Mutations in a minibinder against an Aliagarivorans alpha/beta hydrolase

The target was an alpha/beta hydrolase from Aliagarivorans.

Target sequence: MLESLVLESQLPADSAVICLHGLGAAPQDVAPIAKFLSPGLPNTRFIFPAAPYRRVTANGGYEMRAWYDILRFEPQRELNHQHIEQISQTVRELIVQQRKQGIDKVVLAGFSQGGAIAYQTALSHPELLAGLVVMSSYVPSELSRFDSSKPLPTLIQHGSLDDVVAPALADHAKQHLEALGLQPELELYPISHTIGHQQIKSLERWLEATLGSPSI

Starting binder sequence: MVEAYTEERNGKLTAIIRTDEYYLEVANIVKVDEDEDNVYFYKRPPGSKRLTSVVQVNKKTGELYYRFPY

Structure prediction before any mutation:
Amino acid sequence: MLESLVLESQLPADSAVICLHGLGAAPQDVAPIAKFLSPGLPNTRFIFPAAPYRRVTANGGYEMRAWYDILRFEPQRELNHQHIEQISQTVRELIVQQRKQGIDKVVLAGFSQGGAIAYQTALSHPELLAGLVVMSSYVPSELSRFDSSKPLPTLIQHGSLDDVVAPALADHAKQHLEALGLQPELELYPISHTIGHQQIKSLERWLEATLGSPSI
Amino acid sequence: MVEAYTEERNGKLTAIIRTDEYYLEVANIVKVDEDEDNVYFYKRPPGSKRLTSVVQVNKKTGELYYRFPY
Repeated sequence: MLESLVLESQLPADSAVICLHGLGAAPQDVAPIAKFLSPGLPNTRFIFPAAPYRRVTANGGYEMRAWYDILRFEPQRELNHQHIEQISQTVRELIVQQRKQGIDKVVLAGFSQGGAIAYQTALSHPELLAGLVVMSSYVPSELSRFDSSKPLPTLIQHGSLDDVVAPALADHAKQHLEALGLQPELELYPISHTIGHQQIKSLERWLEATLGSPSI
Repeated sequence: MVEAYTEERNGKLTAIIRTDEYYLEVANIVKVDEDEDNVYFYKRPPGSKRLTSVVQVNKKTGELYYRFPY
């Protein structure tokens, strides 16, 4: 069970956003963005799970909040896929818990390393989600099976100046999802490894369209 | 109009950011810096001693940026 920070909805919840932070961050680092978003989503609960502490091989073996170990960054990322599978299962359970509480519209969101887990989880279990948001990230593995008959609204956001996660990886993720039969929206912003103002405003509109009242 | 400053709350700094379009509070600020165009609020992510996430606000426009090391 992942420890989580929860920003409860202003009105009875009928939707949730689960937002996964990046490597070495914590729920408190991404939760302020939800306070920007929540006024336009009064029936939406925001949930910020905390990654467990683990040693990260590619970062000198230092212990930090990490969804999965990274074995090396260069020449390309080598990831611990057993960790990814295990964490993805834990995130799936959190989604199921929301649905058991009567919250039928769940968006899974993630930044950087959290975005990779968001991809893995959503593409393995698209029927559990109302949508997927991935910021400044990459698809961690290719899926061998996907039921394209189930819609999965998807927003991919990335900085075109990002020198931590190359923006080409966002284009690659879009192509991968298209090959699976999805139609992701890709937004590029002239920012670095960053969540920026215009990006947040676009995310707000996207979430309102995906989770909000049809009568907007 | 852009107001961006800190208040001490419970012995820790909280950034207060107020513009014509939004109001935002960011807890656990460890350092504030400023140049001609921006105010920078540095945070120390829990469990990280090497890197600080930065909340940056443009003083003229109120545009907001959350910069991350990873």

All structures and outcomes described here were predicted by computation, and none was measured in an experiment.

Variant 1 combined the binder strand mutations L24D, L64A, Y65L and Y66W. L24 had rested on target P32, L64 had hydrogen-bonded through its backbone to target H197, and Y65 had covered target I191, T194 and G196. Y66 had packed against target P32, I33 and I200 and paired backbones with I195. The modelled interaction became much weaker, and no reliable pose emerged. Placing a charge beside the target proline may have been costly, but no mutation was tested alone.

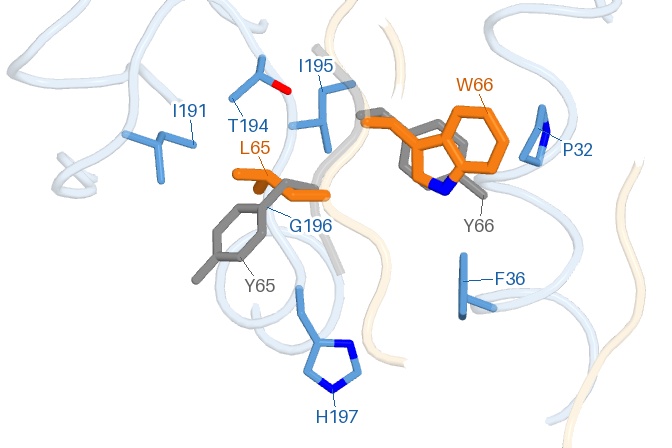
Y66W and Y65L near target P32, F36, I191 and T194 to H197, with old side chains gray, new ones orange and target residues blue. These views use one predicted model apiece and draw its polar contacts as dashes; the text follows the consensus of the predictions, so the two can differ.

Variant 2 carried S53V, at a binder strand position with no persistent target contact. This change greatly weakened the modelled interaction and left the binder's placement uncertain. Valine is branched and lacks serine's hydroxyl, but the known contacts did not explain the loss.

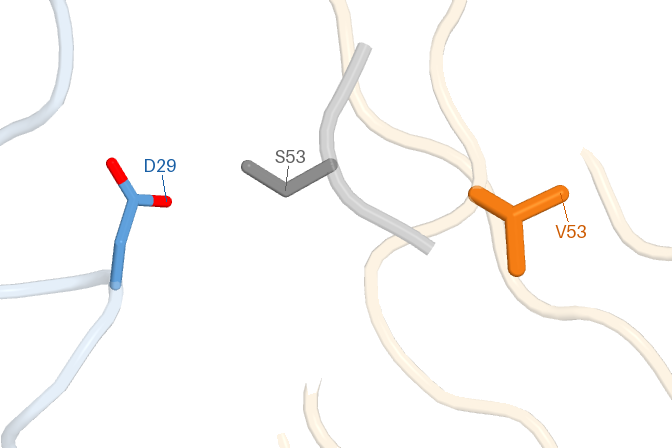
S53V beside target D29, with the variant overlaid on the parent pose.

Variant 3 introduced L24M, R50E, E63Q and Y70I. The binder's L24 and E63 had touched target P32 and H197, respectively, while its loop residue R50 had no stable partner. Its terminal Y70 had packed on target L23 and hydrogen-bonded to N59 and, through its backbone, to S112 and H193. The modelled interaction was far weaker, with no dependable pose. Removing the terminal ring or altering the charges could each have contributed.

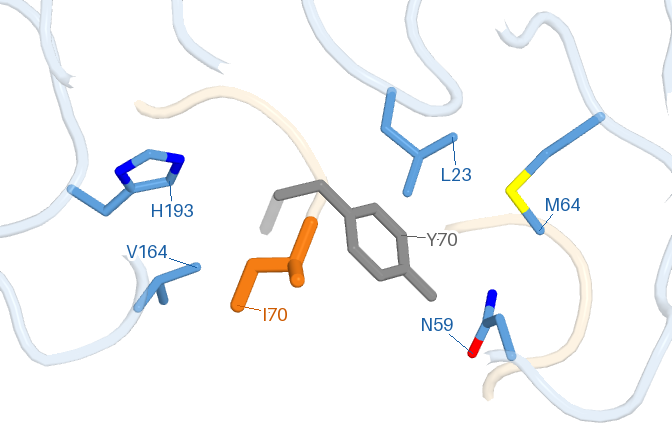
Y70I among target L23, N59, M64, V164 and H193.

Variant 4 made the mutation S48E in a binder loop, where serine had no lasting contact with the target. The modelled interaction grew much stronger, and this variant became the parent sequence. E48 formed a salt bridge with target R65 and both packed against and hydrogen-bonded to target Y53. The longer, negatively charged side chain probably anchored the loop to partners beyond serine's reach. Elsewhere, binder K43 exchanged its salt bridge with target D29 for a hydrogen bond to the Q28 backbone, and binder L24 and P45 gained packing on target F36 and A26, respectively.

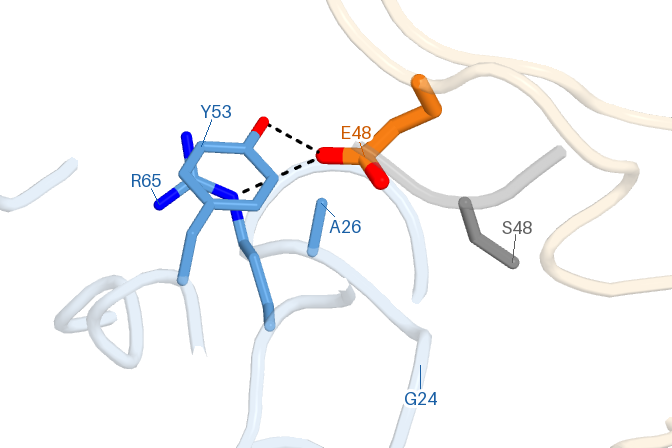
S48E near target G24, A26, Y53 and R65, with the old binder overlaid on the new pose.

Variant 5 added T52F, R67Y, F68Y and P69N to this parent. The binder's strand residue T52 had touched target A25 and hydrogen-bonded to D29. Its loop residue F68 had nestled among target A25, D29, F111 and I195, pairing backbones with H193, whereas R67 and P69 only grazed the target. A much weaker modelled interaction followed, without a credible pose. Extra bulk at binder positions 52 and 68 may have crowded closely fitted sites.

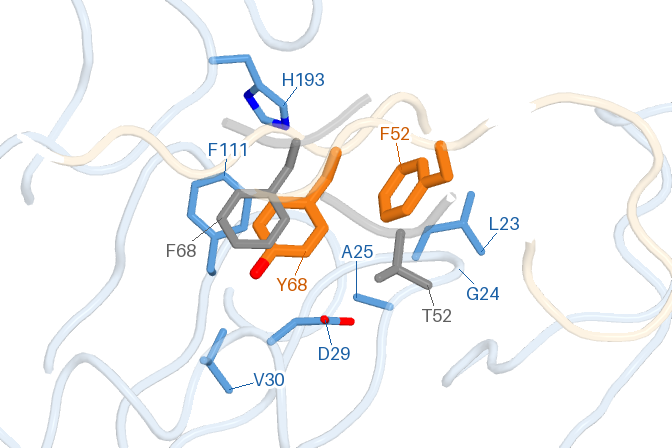
F68Y and T52F near target L23, G24, A25, D29, V30, F111 and H193.

Variant 6 comprised K43R, L64I, Y66L and Y70F. Binder K43, on a strand, had engaged target Q28, and binder L64 had contacted target F36 and H197. Y66 and Y70 had retained their starting contacts, with Y70 also packing on target N59. The modelled interaction became stronger, and all four mutations were carried into the new parent sequence. R43 and I64 preserved their predecessors' contacts. L66 and F70 kept their backbone hydrogen bonds, although L66 gave up the tyrosine's packing and F70 lost target N59 while staying on L23. Binder E21 gained a hydrogen bond to target H197, and binder L24 packed on target P32. Smaller side chains may have let the backbone seat better, but no individual mutation could be credited.

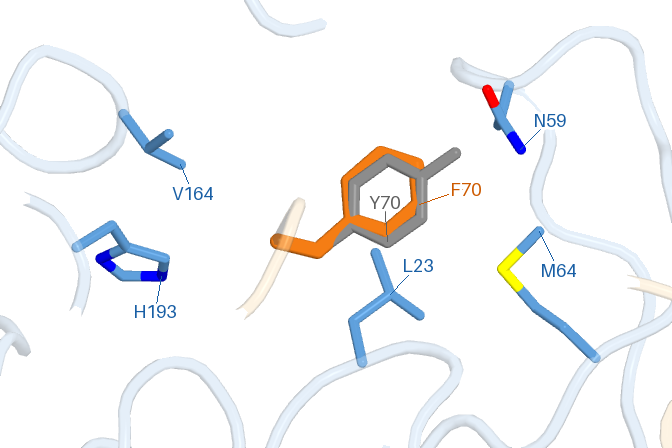
Y70F among target L23, N59, M64, V164 and H193.

Variant 7 contained E21D, V26F, P45A and E48F. In the binder's loops, E21 had hydrogen-bonded to target H197, P45 had lain against target A26 and Q28, and E48 had held target Y53 and R65. The strand residue V26 had no consistent partner. Together the mutations weakened the modelled interaction. F26 reached target P32 and F48 packed on target G24 and Y53, but D21 and A45 disengaged. The added aromatic packing apparently did not make up for the lost contacts, including the salt bridge to target R65.

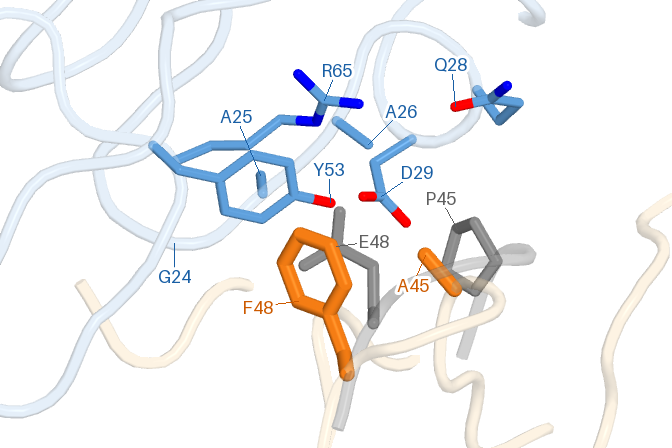
E48F and P45A near target G24, A25, A26, Q28, D29, Y53 and R65.

Variant 8 brought together E21D, S53N, E63T and F68Y. In the parent, binder E21, S53 and E63 had hydrogen-bonded to target H197, D29 and Q198, respectively, and F68 had filled a largely nonpolar site including target V30, F111 and I195. The modelled interaction weakened sharply, and no pose could be trusted. As in variant 5, a tyrosine hydroxyl may have suited that site poorly, although the other mutations also altered hydrogen-bonding residues.

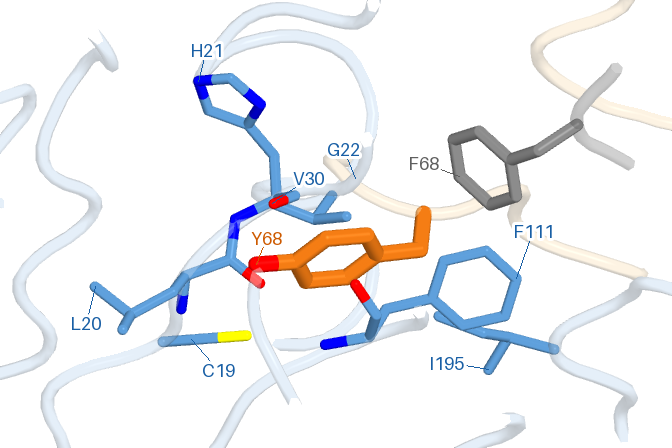
F68Y near target C19 to G22, V30, F111 and I195, with the variant overlaid on the parent pose.

Variant 9 carried only L24V, at a binder strand residue that had spanned P32, K35 and F36 on a target helix. The result was a much weaker modelled interaction. V24 still touched target K35 and F36 but no longer P32, and binder T52 lost target A25 and D29. Leucine's extra reach probably helped to position the binder against this helix.

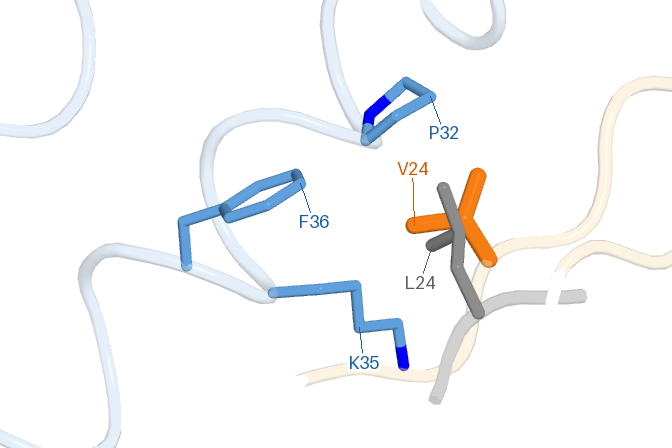
L24V facing target P32, K35 and F36.

Variant 10 replaced the binder's partner of target Y53 and R65 through E48Q. The modelled interaction became weaker. Q48 left both residues and hydrogen-bonded to target N59 instead, while binder R43 moved from target Q28 to D29. Because glutamine is similar in size to glutamate but neutral, the negative charge appeared to matter here.

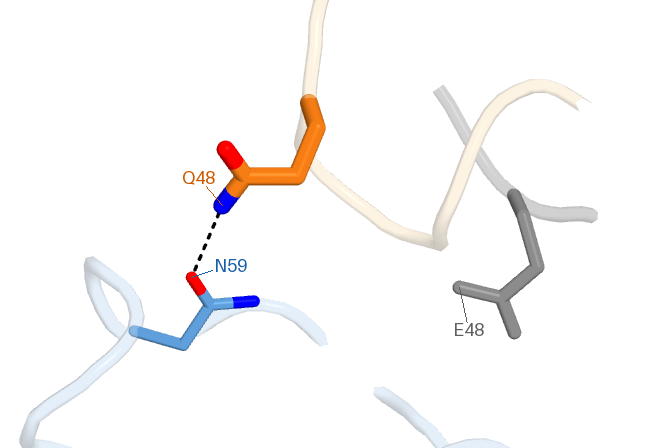
E48Q and target N59, with the old binder overlaid on the new pose.

Variant 11 introduced E63V on the binder strand running alongside target H197, where the glutamate had packed on that histidine and hydrogen-bonded to Q198. This made the modelled interaction far weaker. V63 still touched target H197 but could not supply the hydrogen bond. Farther away, binder P45 lost target A26 and Q28, and binder E48 lost its hydrogen bond to target Y53. A long, polar side chain here may have steadied the whole pose.

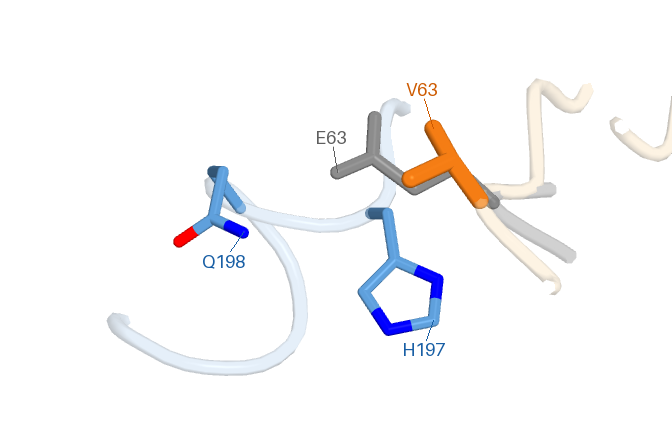
E63V beside target H197 and Q198.

Variant 12 combined E21A, P45Y, E63I and P69T. The two binder glutamates had engaged target H197 and Q198, P45 had rested on target A26 and Q28, and P69 had brushed target V164 and H193. Much of the modelled interaction's strength was lost, along with any reliable pose. Isoleucine at binder position 63 plausibly shared valine's drawback, and replacing both prolines may have loosened the loops.

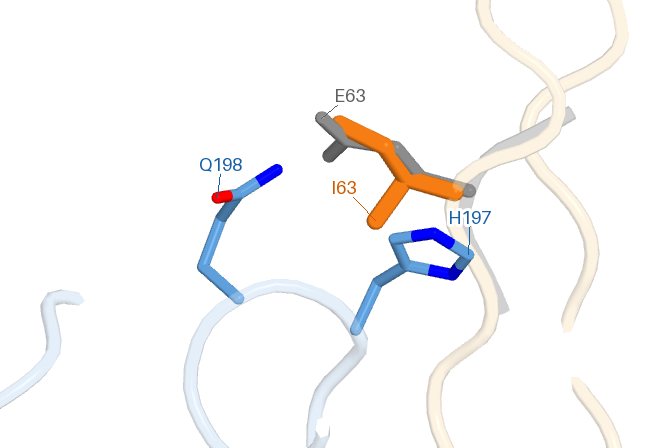
E63I beside target H197 and Q198, with the variant overlaid on the parent pose.

Variant 13 comprised G47A, I64V, F68E and F70Y. The binder's loop residue G47 had skimmed target Y53, I64 had contacted target F36 and H197, F68 had occupied the site by target F111, and F70 had lain on target L23. The modelled interaction was much weaker, and the pose was unresolved. Putting a carboxylate in nonpolar surroundings near target D29 was a likely cause, though it was not tested separately.

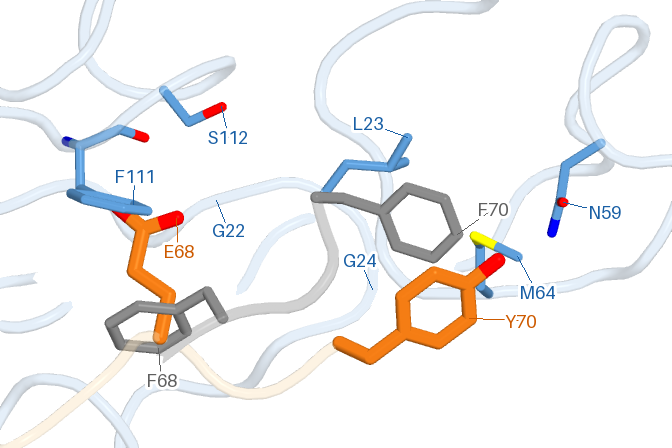
F68E and F70Y near target G22 to G24, N59, M64, F111 and S112, with the variant overlaid on the parent pose.

Variant 14 made the mutations L24I, P45K, E63D and Y65R. The original binder residues had contacted, in order, the target's P32 helix, its A26 and Q28, its H197 and Q198, and its I191, T194 and G196. They left the modelled interaction far weaker. K45 formed a salt bridge with target D29, but I24 retained only target F36, binder D63 and R65 made merely glancing contacts, and E48 released target Y53 and R65. The new salt bridge seemingly could not offset the looser fit.

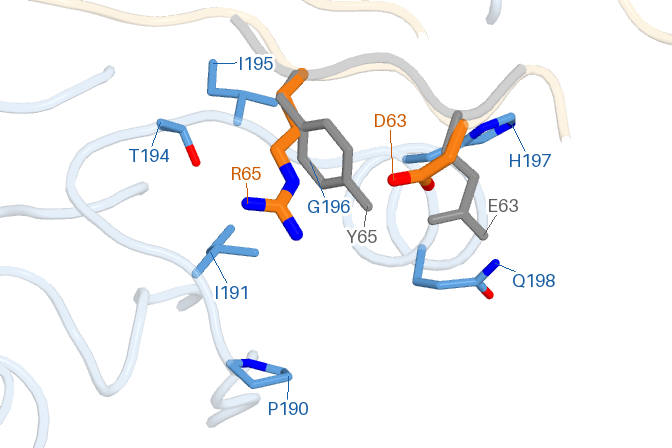
Y65R and E63D near target P190, I191 and T194 to Q198.

Variant 15 carried R50L in a binder loop, where arginine had lightly touched target Y62, E63 and M64. The modelled interaction was essentially unchanged, and the parent sequence was kept. Binder L50 and K49 both packed on target Y62, which suggested that extra contact at this edge added little.

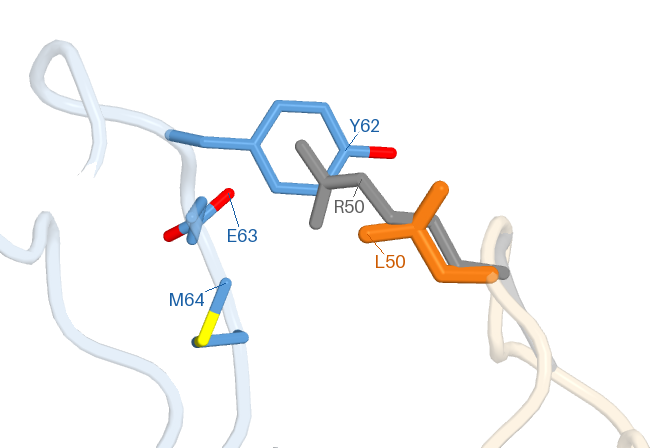
R50L beside target Y62, E63 and M64.

Variant 16 contained Y22E, G47L, L66M and R67A. In the binder's loops, Y22 had packed against target F36 and H197, and G47 had lain near target Y53. On its strand, L66 had paired backbones with target I195, and R67 had rested on target T194. The modelled interaction weakened greatly and gave no convincing pose. Lost packing at binder positions 22 and 67, or reduced loop flexibility at 47, could have been responsible.

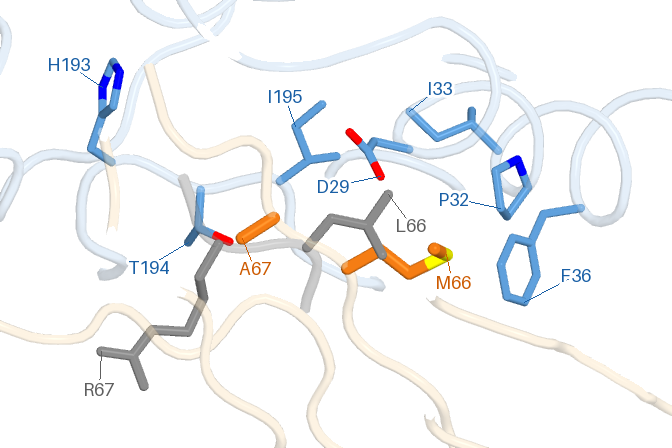
L66M and R67A near target D29, P32, I33, F36 and H193 to I195.

The best design was variant 6, which carried K43R, S48E, L64I, Y66L and Y70F. Its modelled interaction was much stronger than that of the starting binder, and its interface was predicted with confidence.

Final binder sequence: MVEAYTEERNGKLTAIIRTDEYYLEVANIVKVDEDEDNVYFYRRPPGEKRLTSVVQVNKKTGEIYLRFPF

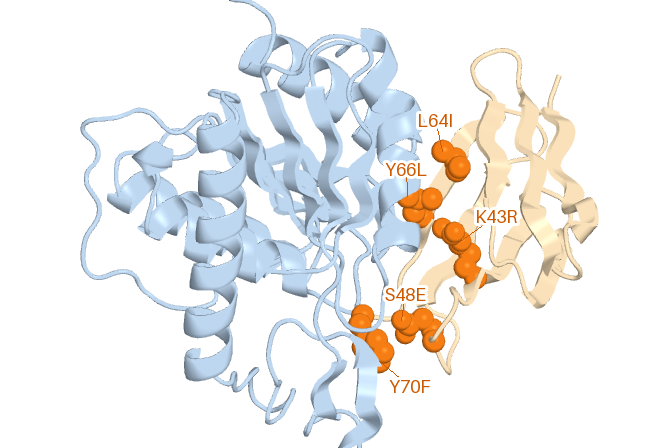
The final complex, with the target pale blue, the binder pale orange and side chains that differ from the start as orange spheres.

Overall, the predictions favored a binder whose residues 64, 66 and 68 paired backbones with target H197, I195 and H193. Single mutations gave the clearest side-chain preferences: glutamate at binder position 48 for target Y53 and R65, leucine at 24 for target P32, K35 and F36, glutamate at 63 for target H197 and Q198, and a small serine at 53 beside target D29. Combined mutations pointed less firmly to phenylalanine at 68 and 70, aliphatic residues at 64 and 66, and tyrosine at 22 and 65 for packing. Position 50 tolerated leucine as well as arginine.

The predictions disfavored valine at binder positions 24, 53 and 63, loss of the charge at 48 and, more tentatively, polar groups at 68. Extra contacts alone were a poor guide, since a salt bridge from binder R43 to target D29 appeared repeatedly without a stronger modelled interaction.